Side-chain edits in a minibinder against an OmpW family protein

The target is an OmpW family protein with this sequence: MKITQFTICALIGIASMSAYGQQNSVRAGLIDLTIHSDSPNLSTNGPTFLTPQPAGVTVGDATTLLLGYTRKLDEHFDIDVVLGLPPRHDVKGTGLLAPFGVIAQVKQAAPTVFLNYNFGAPQNKFRPFVGVGMNYTHFFDAQSTSSGQLSSGGPTKIELSDSFGWAAQVGASYKLGDRWSLVGSVATAKVKSDMTATTGSIERKTTIDFRPVVYTLGLAYGF

The starting binder has this sequence: MSEFSEKQLALALGINYYEYRVYKAMVENGEIEKKEGEAQLRFMREYMARVFVALVEKMRERLAQ

The predicted pose of the binder on its target:
Amino acid sequence: MKITQFTICALIGIASMSAYGQQNSVRAGLIDLTIHSDSPNLSTNGPTFLTPQPAGVTVGDATTLLLGYTRKLDEHFDIDVVLGLPPRHDVKGTGLLAPFGVIAQVKQAAPTVFLNYNFGAPQNKFRPFVGVGMNYTHFFDAQSTSSGQLSSGGPTKIELSDSFGWAAQVGASYKLGDRWSLVGSVATAKVKSDMTATTGSIERKTTIDFRPVVYTLGLAYGF
Amino acid sequence: MSEFSEKQLALALGINYYEYRVYKAMVENGEIEKKEGEAQLRFMREYMARVFVALVEKMRERLAQ
């Protein structure tokens, strides 16, 4: 390798030094989380239905920041770790609860690990990829809105269980320069959570199958 | 409760009253422990009273227009 201004200007810092061989990359960008949730109508902890039916929930979409890390294993395979800044999702009432609008809100952190296969040769400017992996989703800051409390008949506590499931993605990278690439993807994962809403001694429960379709676009830096 | 519409308050009162009646029947039938059940019924009545007052105030505001 010829001594160049880039090599000498590697006084730029550790990131430039760590890019030799480009086995690693980090990326930042945007995630558009579209949720196609499916859940049974709410049930209660009594022997009969306490809540008039039909009454249910649906989960809204979110947009957040993408953070990603990729480690190349060979010319085709890489390990890809994808993370978003925890977005807030609105939970809307359905059926009899629809007039109350957003009845709960929750944040989630959903680290996902993929094994990717990259098509074509490593020197290609455009490289499609497919990946399979695992998703872990932790729900937190779950809370009932004022309208959720009104419809539930008092102060209400919301809990969602953690989820662990498979994930799959397709995407492509496009080289913009020596160390820079544009990366886009579409992913899904098996994300299910048991939601419990507690008002006084009444528990209202459902299981939410999130059915996410996740679009990402990021700028990647190799090192 | 002033942030809610007359319709939201009326619907909530209806839902709350339905749940109260079902729960009360369960307590009376012995499906729920009496001490716990009576405490919950008191809580539900108190909340419904607040919703009812808010509904009446919303109706008074509309009629004063």

Every structure and binding effect described here comes from computation, and none has been measured.

Round 1. According to the prediction, p.Ile15Met makes the binder far worse at holding the target. Ile15, in the binder's first helix, rests against target Phe100. Methionine is also hydrophobic, but unbranched and more flexible. The variant cannot be placed reliably on the target, so no contacts explain the loss. The starting design stays.

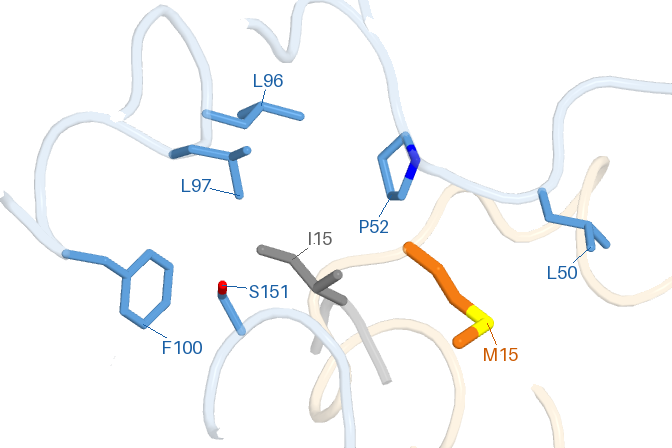
The p.Ile15Met variant is laid onto the earlier pose near target Pro52, Leu96 and Phe100, with the old side chain gray, the new one orange and target residues blue. Each close-up shows one of several predicted models, with close polar atoms joined by dashes; a bond that most other predictions lack is treated as absent in the text.

Round 2. With p.Leu11Lys introduced, predicted affinity falls sharply. Leu11, in the binder's first helix, covers target Pro99 and Phe100, whereas the lysine variant has no dependable binding arrangement. These nonpolar rings probably offer too little compensation for burying a charged amine.

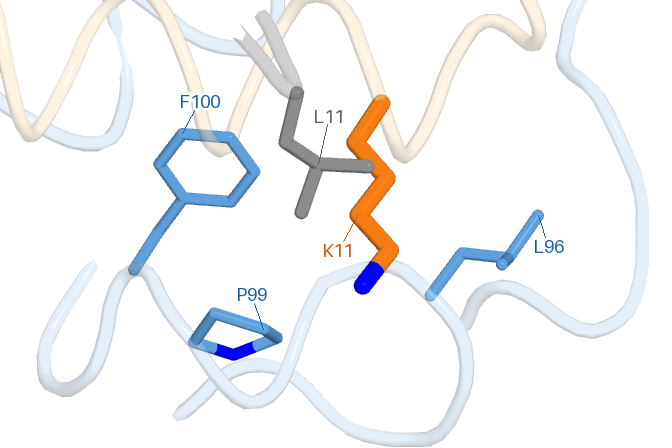
The p.Leu11Lys variant is laid onto the earlier pose beside target Leu96, Pro99 and Phe100.

Round 3. As a variant of the best design so far, p.Leu9Ala is predicted to be a much weaker binder. Leu9 reaches from the binder's first helix to target Leu150, and with alanine the position of the whole binder becomes uncertain. A methyl group is likely too short to maintain this hydrophobic contact.

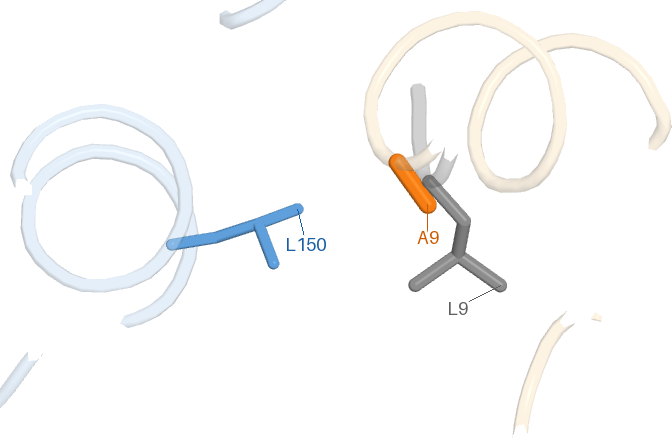
The p.Leu9Ala variant is laid onto the earlier pose beside target Leu150.

Round 4. The p.Lys7Glu edit helps predicted binding and is carried forward. Neither lysine nor glutamate at this first-helix position makes a lasting contact with the target. Reversing the charge may alter helix stability or longer-range electrostatics, but direct contacts do not account for the gain.

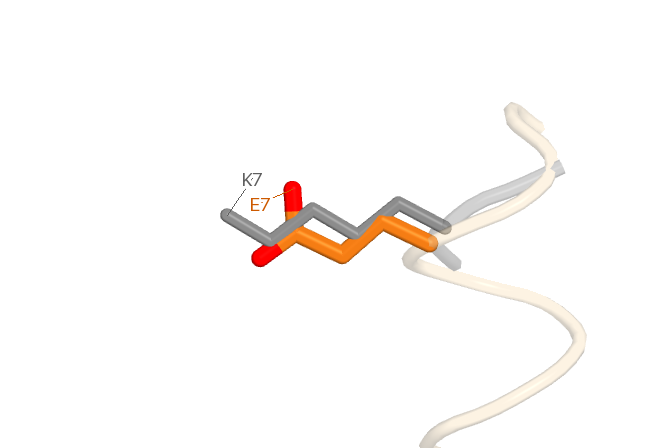
The p.Lys7Glu edit is shown, with no target residue near enough to draw.

Round 5. The combination p.Ile15Tyr + p.Gln40Val + p.Tyr47Gln impairs modelled binding relative to the best design so far, which now carries Glu7. Binder Tyr15 keeps target Phe100 and exchanges Pro52 for Leu96, hydrogen bonding to its backbone. In the binder's second helix, Val40 cannot reproduce the hydrogen bonds from Gln40 to target Ser201, while Gln47 retains target Gly153 but loses Leu150 and Gly154. These losses may outweigh the new bond, although the edits cannot be judged separately.

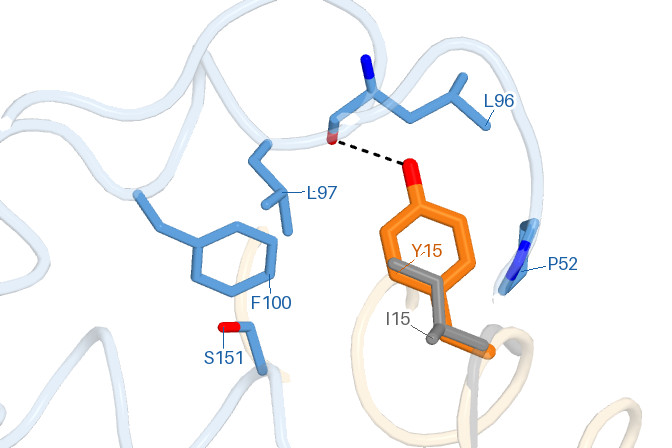
The p.Ile15Tyr edit is shown with target Pro52, Leu96 and Phe100.

Round 6. Predicted binding with p.Glu19Asp worsens. Glu19, in the binder's first helix, forms a salt bridge with target Arg204, hydrogen bonds to Thr51 and lies against Leu50 and Pro52. Aspartate, shorter by a methylene group, keeps only the salt bridge. This suggests that reach matters here as well as charge.

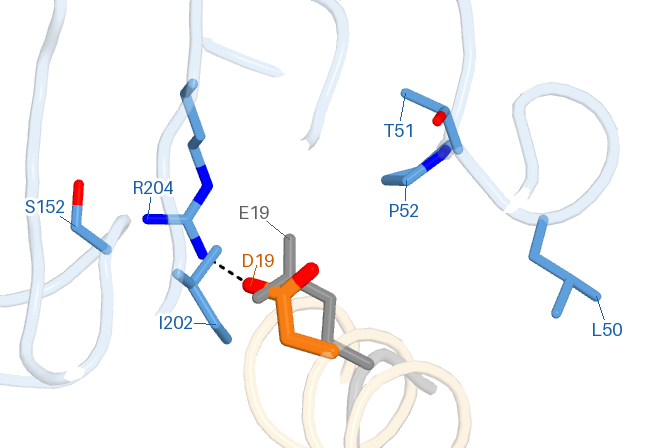
The p.Glu19Asp edit is shown with target Leu50, Thr51, Pro52 and Arg204.

Round 7. According to the prediction, p.Phe4Tyr + p.Tyr23Val + p.Tyr47Leu loosens the binder's hold. Tyr4, in the binder's N-terminal loop, preserves the contacts with target Ser146, Ser147 and Leu150 and adds hydrogen bonds to Ser146. Binder Val23 still meets target Ile202. Binder Leu47, however, keeps only target Gly153, where the tyrosine also covers Leu150 and Gly154. Glycines leave their backbone exposed, so a flat ring may fit this stretch better, though the round does not isolate that edit.

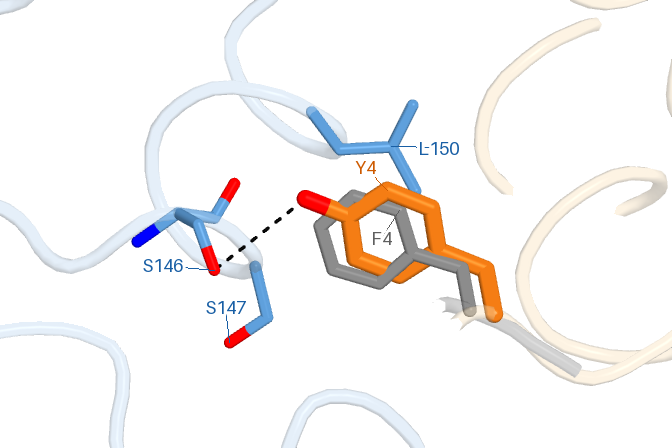
The p.Phe4Tyr edit is shown with target Ser146, Ser147 and Leu150.

Round 8. With p.Ala12Gly + p.Glu19Gln + p.Tyr47Phe introduced, computed affinity falls. Binder Ala12 fits against target Phe100 and Leu150, which glycine only grazes, and glycine also tends to destabilize helices. Neutral binder Gln19 replaces the salt bridge to target Arg204 with a hydrogen bond and gives up the other contacts of glutamate. Binder Phe47 preserves the packing of tyrosine, which makes the first two edits the likelier causes.

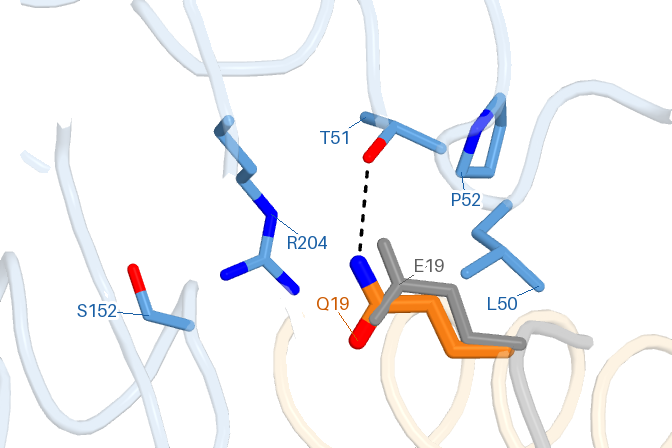
The p.Glu19Gln edit is shown with target Leu50, Thr51, Pro52 and Arg204.

Round 9. Compared with the best design so far, p.Leu11Asn + p.Asn16Ile + p.Phe43Ala is expected to bind far more weakly. Before the edits, binder Leu11 covers target Pro99 and Phe100, binder Asn16 skims the target from Leu150 to Gly153, and Phe43 in the second helix lies on target Pro155 and Thr199. Afterwards no trustworthy complex emerges. Removing a large hydrophobic side chain from each helix is a plausible cause, but the share of each edit is unknown.

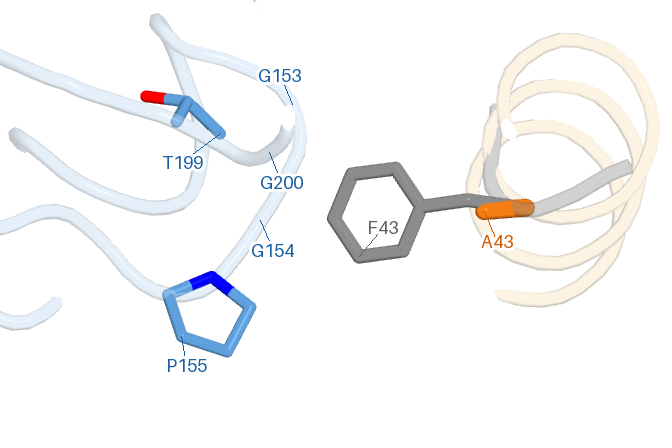
The p.Phe43Ala edit is shown on the earlier pose near target Pro155, Thr199 and Gly200.

Round 10. The p.Phe4Trp edit badly hurts predicted binding. Tryptophan keeps the packing of phenylalanine against target Ser146 and Leu150 but loses Ser147, and both it and binder Glu3 gain hydrogen bonds to target Ser146. The larger ring may fit this helical patch poorly, though the contacts hardly explain so large a drop.

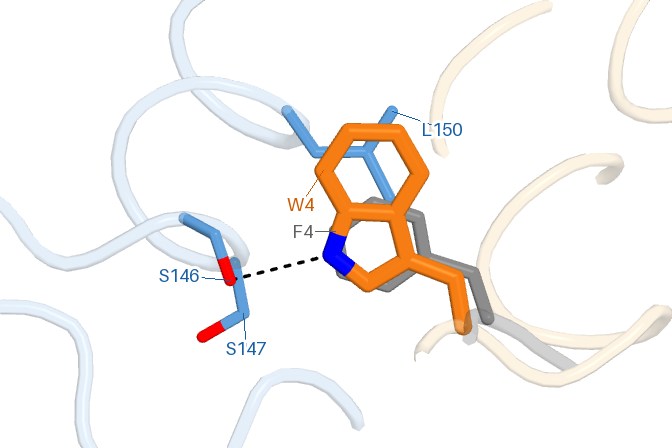
The p.Phe4Trp edit is shown with target Ser146, Ser147 and Leu150.

Round 11. The combination p.Phe4Gln + p.Tyr47Phe + p.Val51Ile severely impairs modelled binding. All three original binder residues touch target Leu150, and the variant finds no reliable placement. Glutamine replaces an aromatic ring with a polar amide, phenylalanine removes a hydroxyl, and isoleucine adds bulk in the second helix. Together they may disrupt the hydrophobic enclosure of that leucine.

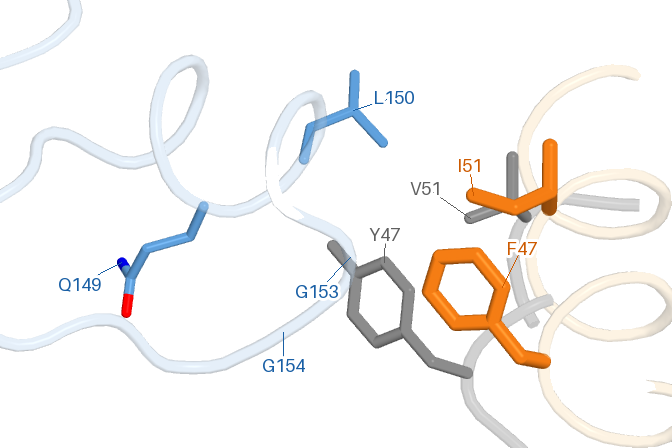
The p.Tyr47Phe + p.Val51Ile edits are shown on the earlier pose near target Gln149, Leu150, Gly153 and Gly154.

Round 12. Predicted binding with p.Leu9Phe + p.Glu19Phe + p.Met26Leu worsens greatly. Binder Phe9 still reaches target Leu150, and binder Leu26 keeps target Pro47 while adding Gly46. Binder Phe19 touches target Thr44 but forfeits the salt bridge to Arg204 and the contacts with Leu50, Thr51 and Pro52. That loss is a likely contributor, consistent with rounds 6 and 8, although the extra bulk at position 9 could also matter.

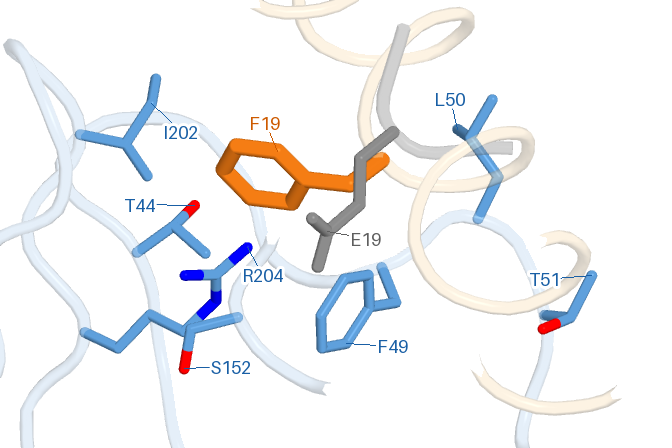
The p.Glu19Phe edit is shown with target Thr44, Leu50, Thr51 and Arg204.

Round 13. According to the prediction, p.Phe43Tyr makes the binder worse at holding the target. The ring stays on target Pro155 but trades Thr199 for Gly154. The added hydroxyl finds no hydrogen-bonding partner on the target, so it may shift the ring without any compensating benefit.

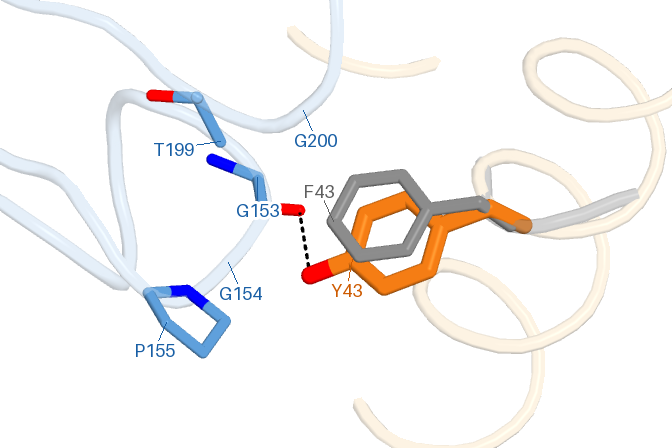
The p.Phe43Tyr edit is shown with target Gly154, Pro155 and Thr199.

Round 14. With p.Ile15Glu introduced, computed affinity falls steeply. In the best design so far, Ile15 sits against target Pro52 and Phe100, while the glutamate variant yields no convincing complex. As in round 2, the probable difficulty is a charge placed against a nonpolar surface.

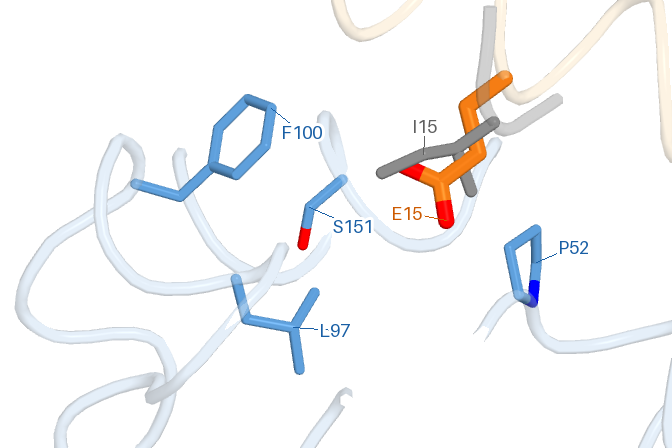
The p.Ile15Glu edit is shown with target Pro52, Leu97 and Phe100.

Round 15. As a variant of the best design so far, p.Glu3Asp is predicted to be a weaker binder. Glu3, in the binder's N-terminal loop, just brushes target Ser146, and the shorter aspartate makes no persistent contact. Elsewhere, binder Gln40 loses a hydrogen bond to target Ser201 and binder Ile15 gains target Leu96. How these distant shifts follow from the edit is unclear.

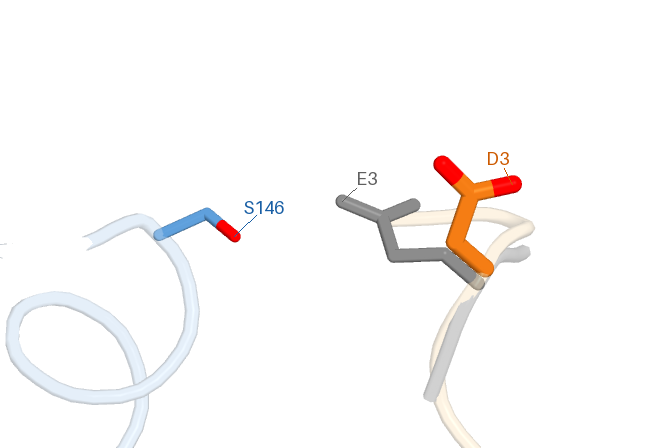
The p.Glu3Asp edit is shown with target Ser146.

Round 16. The p.Glu3Ser edit hurts predicted binding. Serine likewise gives up the glancing contact with target Ser146. Since a charged and a neutral replacement both fall short, the length of glutamate may matter, but so faint a contact is thin evidence.

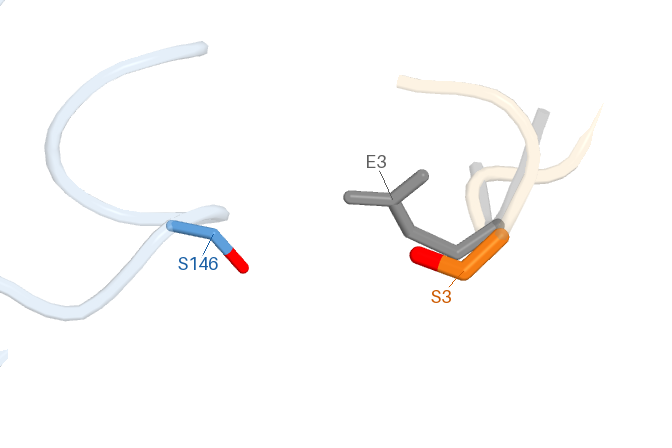
The p.Glu3Ser edit is shown with target Ser146.

Round 17. Tried again, p.Ile15Met improves modelled binding and is carried forward with Glu7. Isoleucine touches target Pro52 and Phe100, whereas methionine here holds only Pro52, so the contacts do not explain the gain. The same edit fares far worse in round 1, and the two variants differ only at binder position 7. Its effect may depend on that background, or the reversal may reflect uncertainty in the predictions.

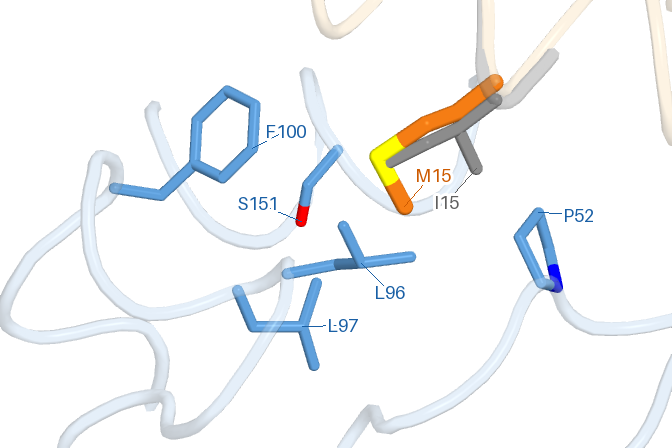
The p.Ile15Met edit is shown with target Pro52, Leu96 and Phe100.

Round 18. Predicted binding with p.Asn16Gln + p.Met26Leu + p.Arg50Glu improves, and all three edits are kept. Where Asn16 in the binder's first helix only skims the surface, the longer glutamine hydrogen bonds to the backbone of target Leu150 and rests on Gly153. Binder Leu26 maintains the contact with target Pro47, and position 50 in the second helix has no lasting contact before or after. The new hydrogen bond is an attractive explanation, but no variant tests it alone.

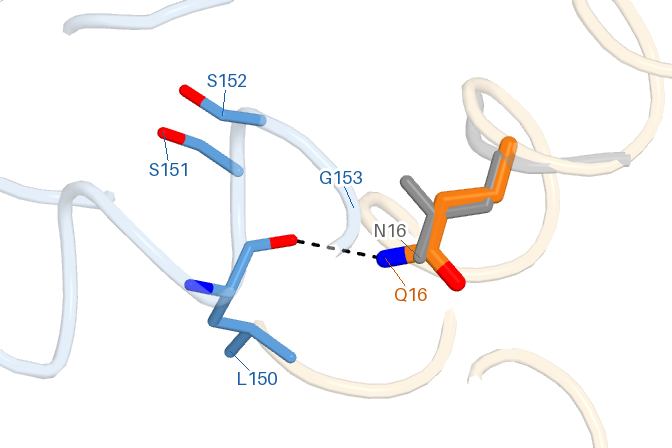
The p.Asn16Gln edit is shown with target Leu150, Ser151, Ser152 and Gly153.

The best design overall carries p.Lys7Glu + p.Ile15Met + p.Asn16Gln + p.Met26Leu + p.Arg50Glu. It is predicted to bind far better than the starting design, with a confidently modelled interface.

Its sequence is: MSEFSEEQLALALGMQYYEYRVYKALVENGEIEKKEGEAQLRFMREYMAEVFVALVEKMRERLAQ

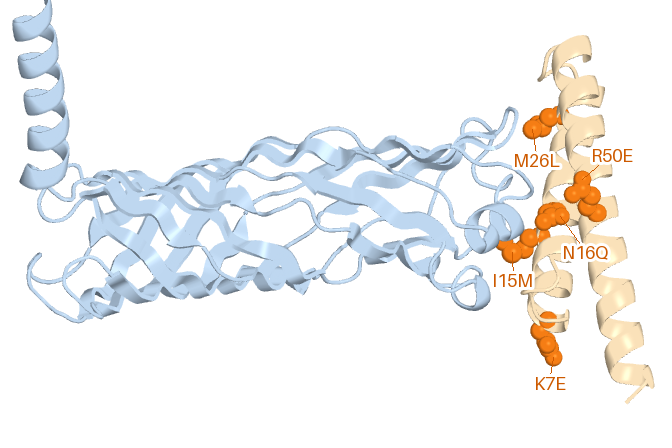
The final complex is shown with the target pale blue, the binder pale orange and the side chains that differ from the start as orange spheres.

The predictions favor a binder that surrounds target Leu150 with hydrophobic side chains, here Phe4, Leu9, Ala12, Tyr47 and Val51. They also favor nonpolar residues at binder positions 11 and 15. In the final complex, Leu11 covers target Pro99 and Phe100, and Met15 meets target Pro52, Leu96 and Phe100. Aromatic rings at binder positions 43 and 47 appear to suit the target stretch from Gly153 to Pro155, with phenylalanine preferred to tyrosine at 43. Binder Tyr23 and Leu26 extend the packing to target Ile202 and Pro47, respectively.

Around this core, the favored polar side chains are long enough to reach their partners. Binder Glu19 pairs with target Arg204, while binder Gln8, Gln16 and Gln40 hydrogen bond to the target backbone at Pro99, Leu150 and Ser201. The predictions disfavor lysine at binder position 11, glutamate at 15, shorter side chains at 3, 9 or 19, and tryptophan at 4. An added hydrogen bond does not reliably improve predicted binding when existing packing is lost along with it.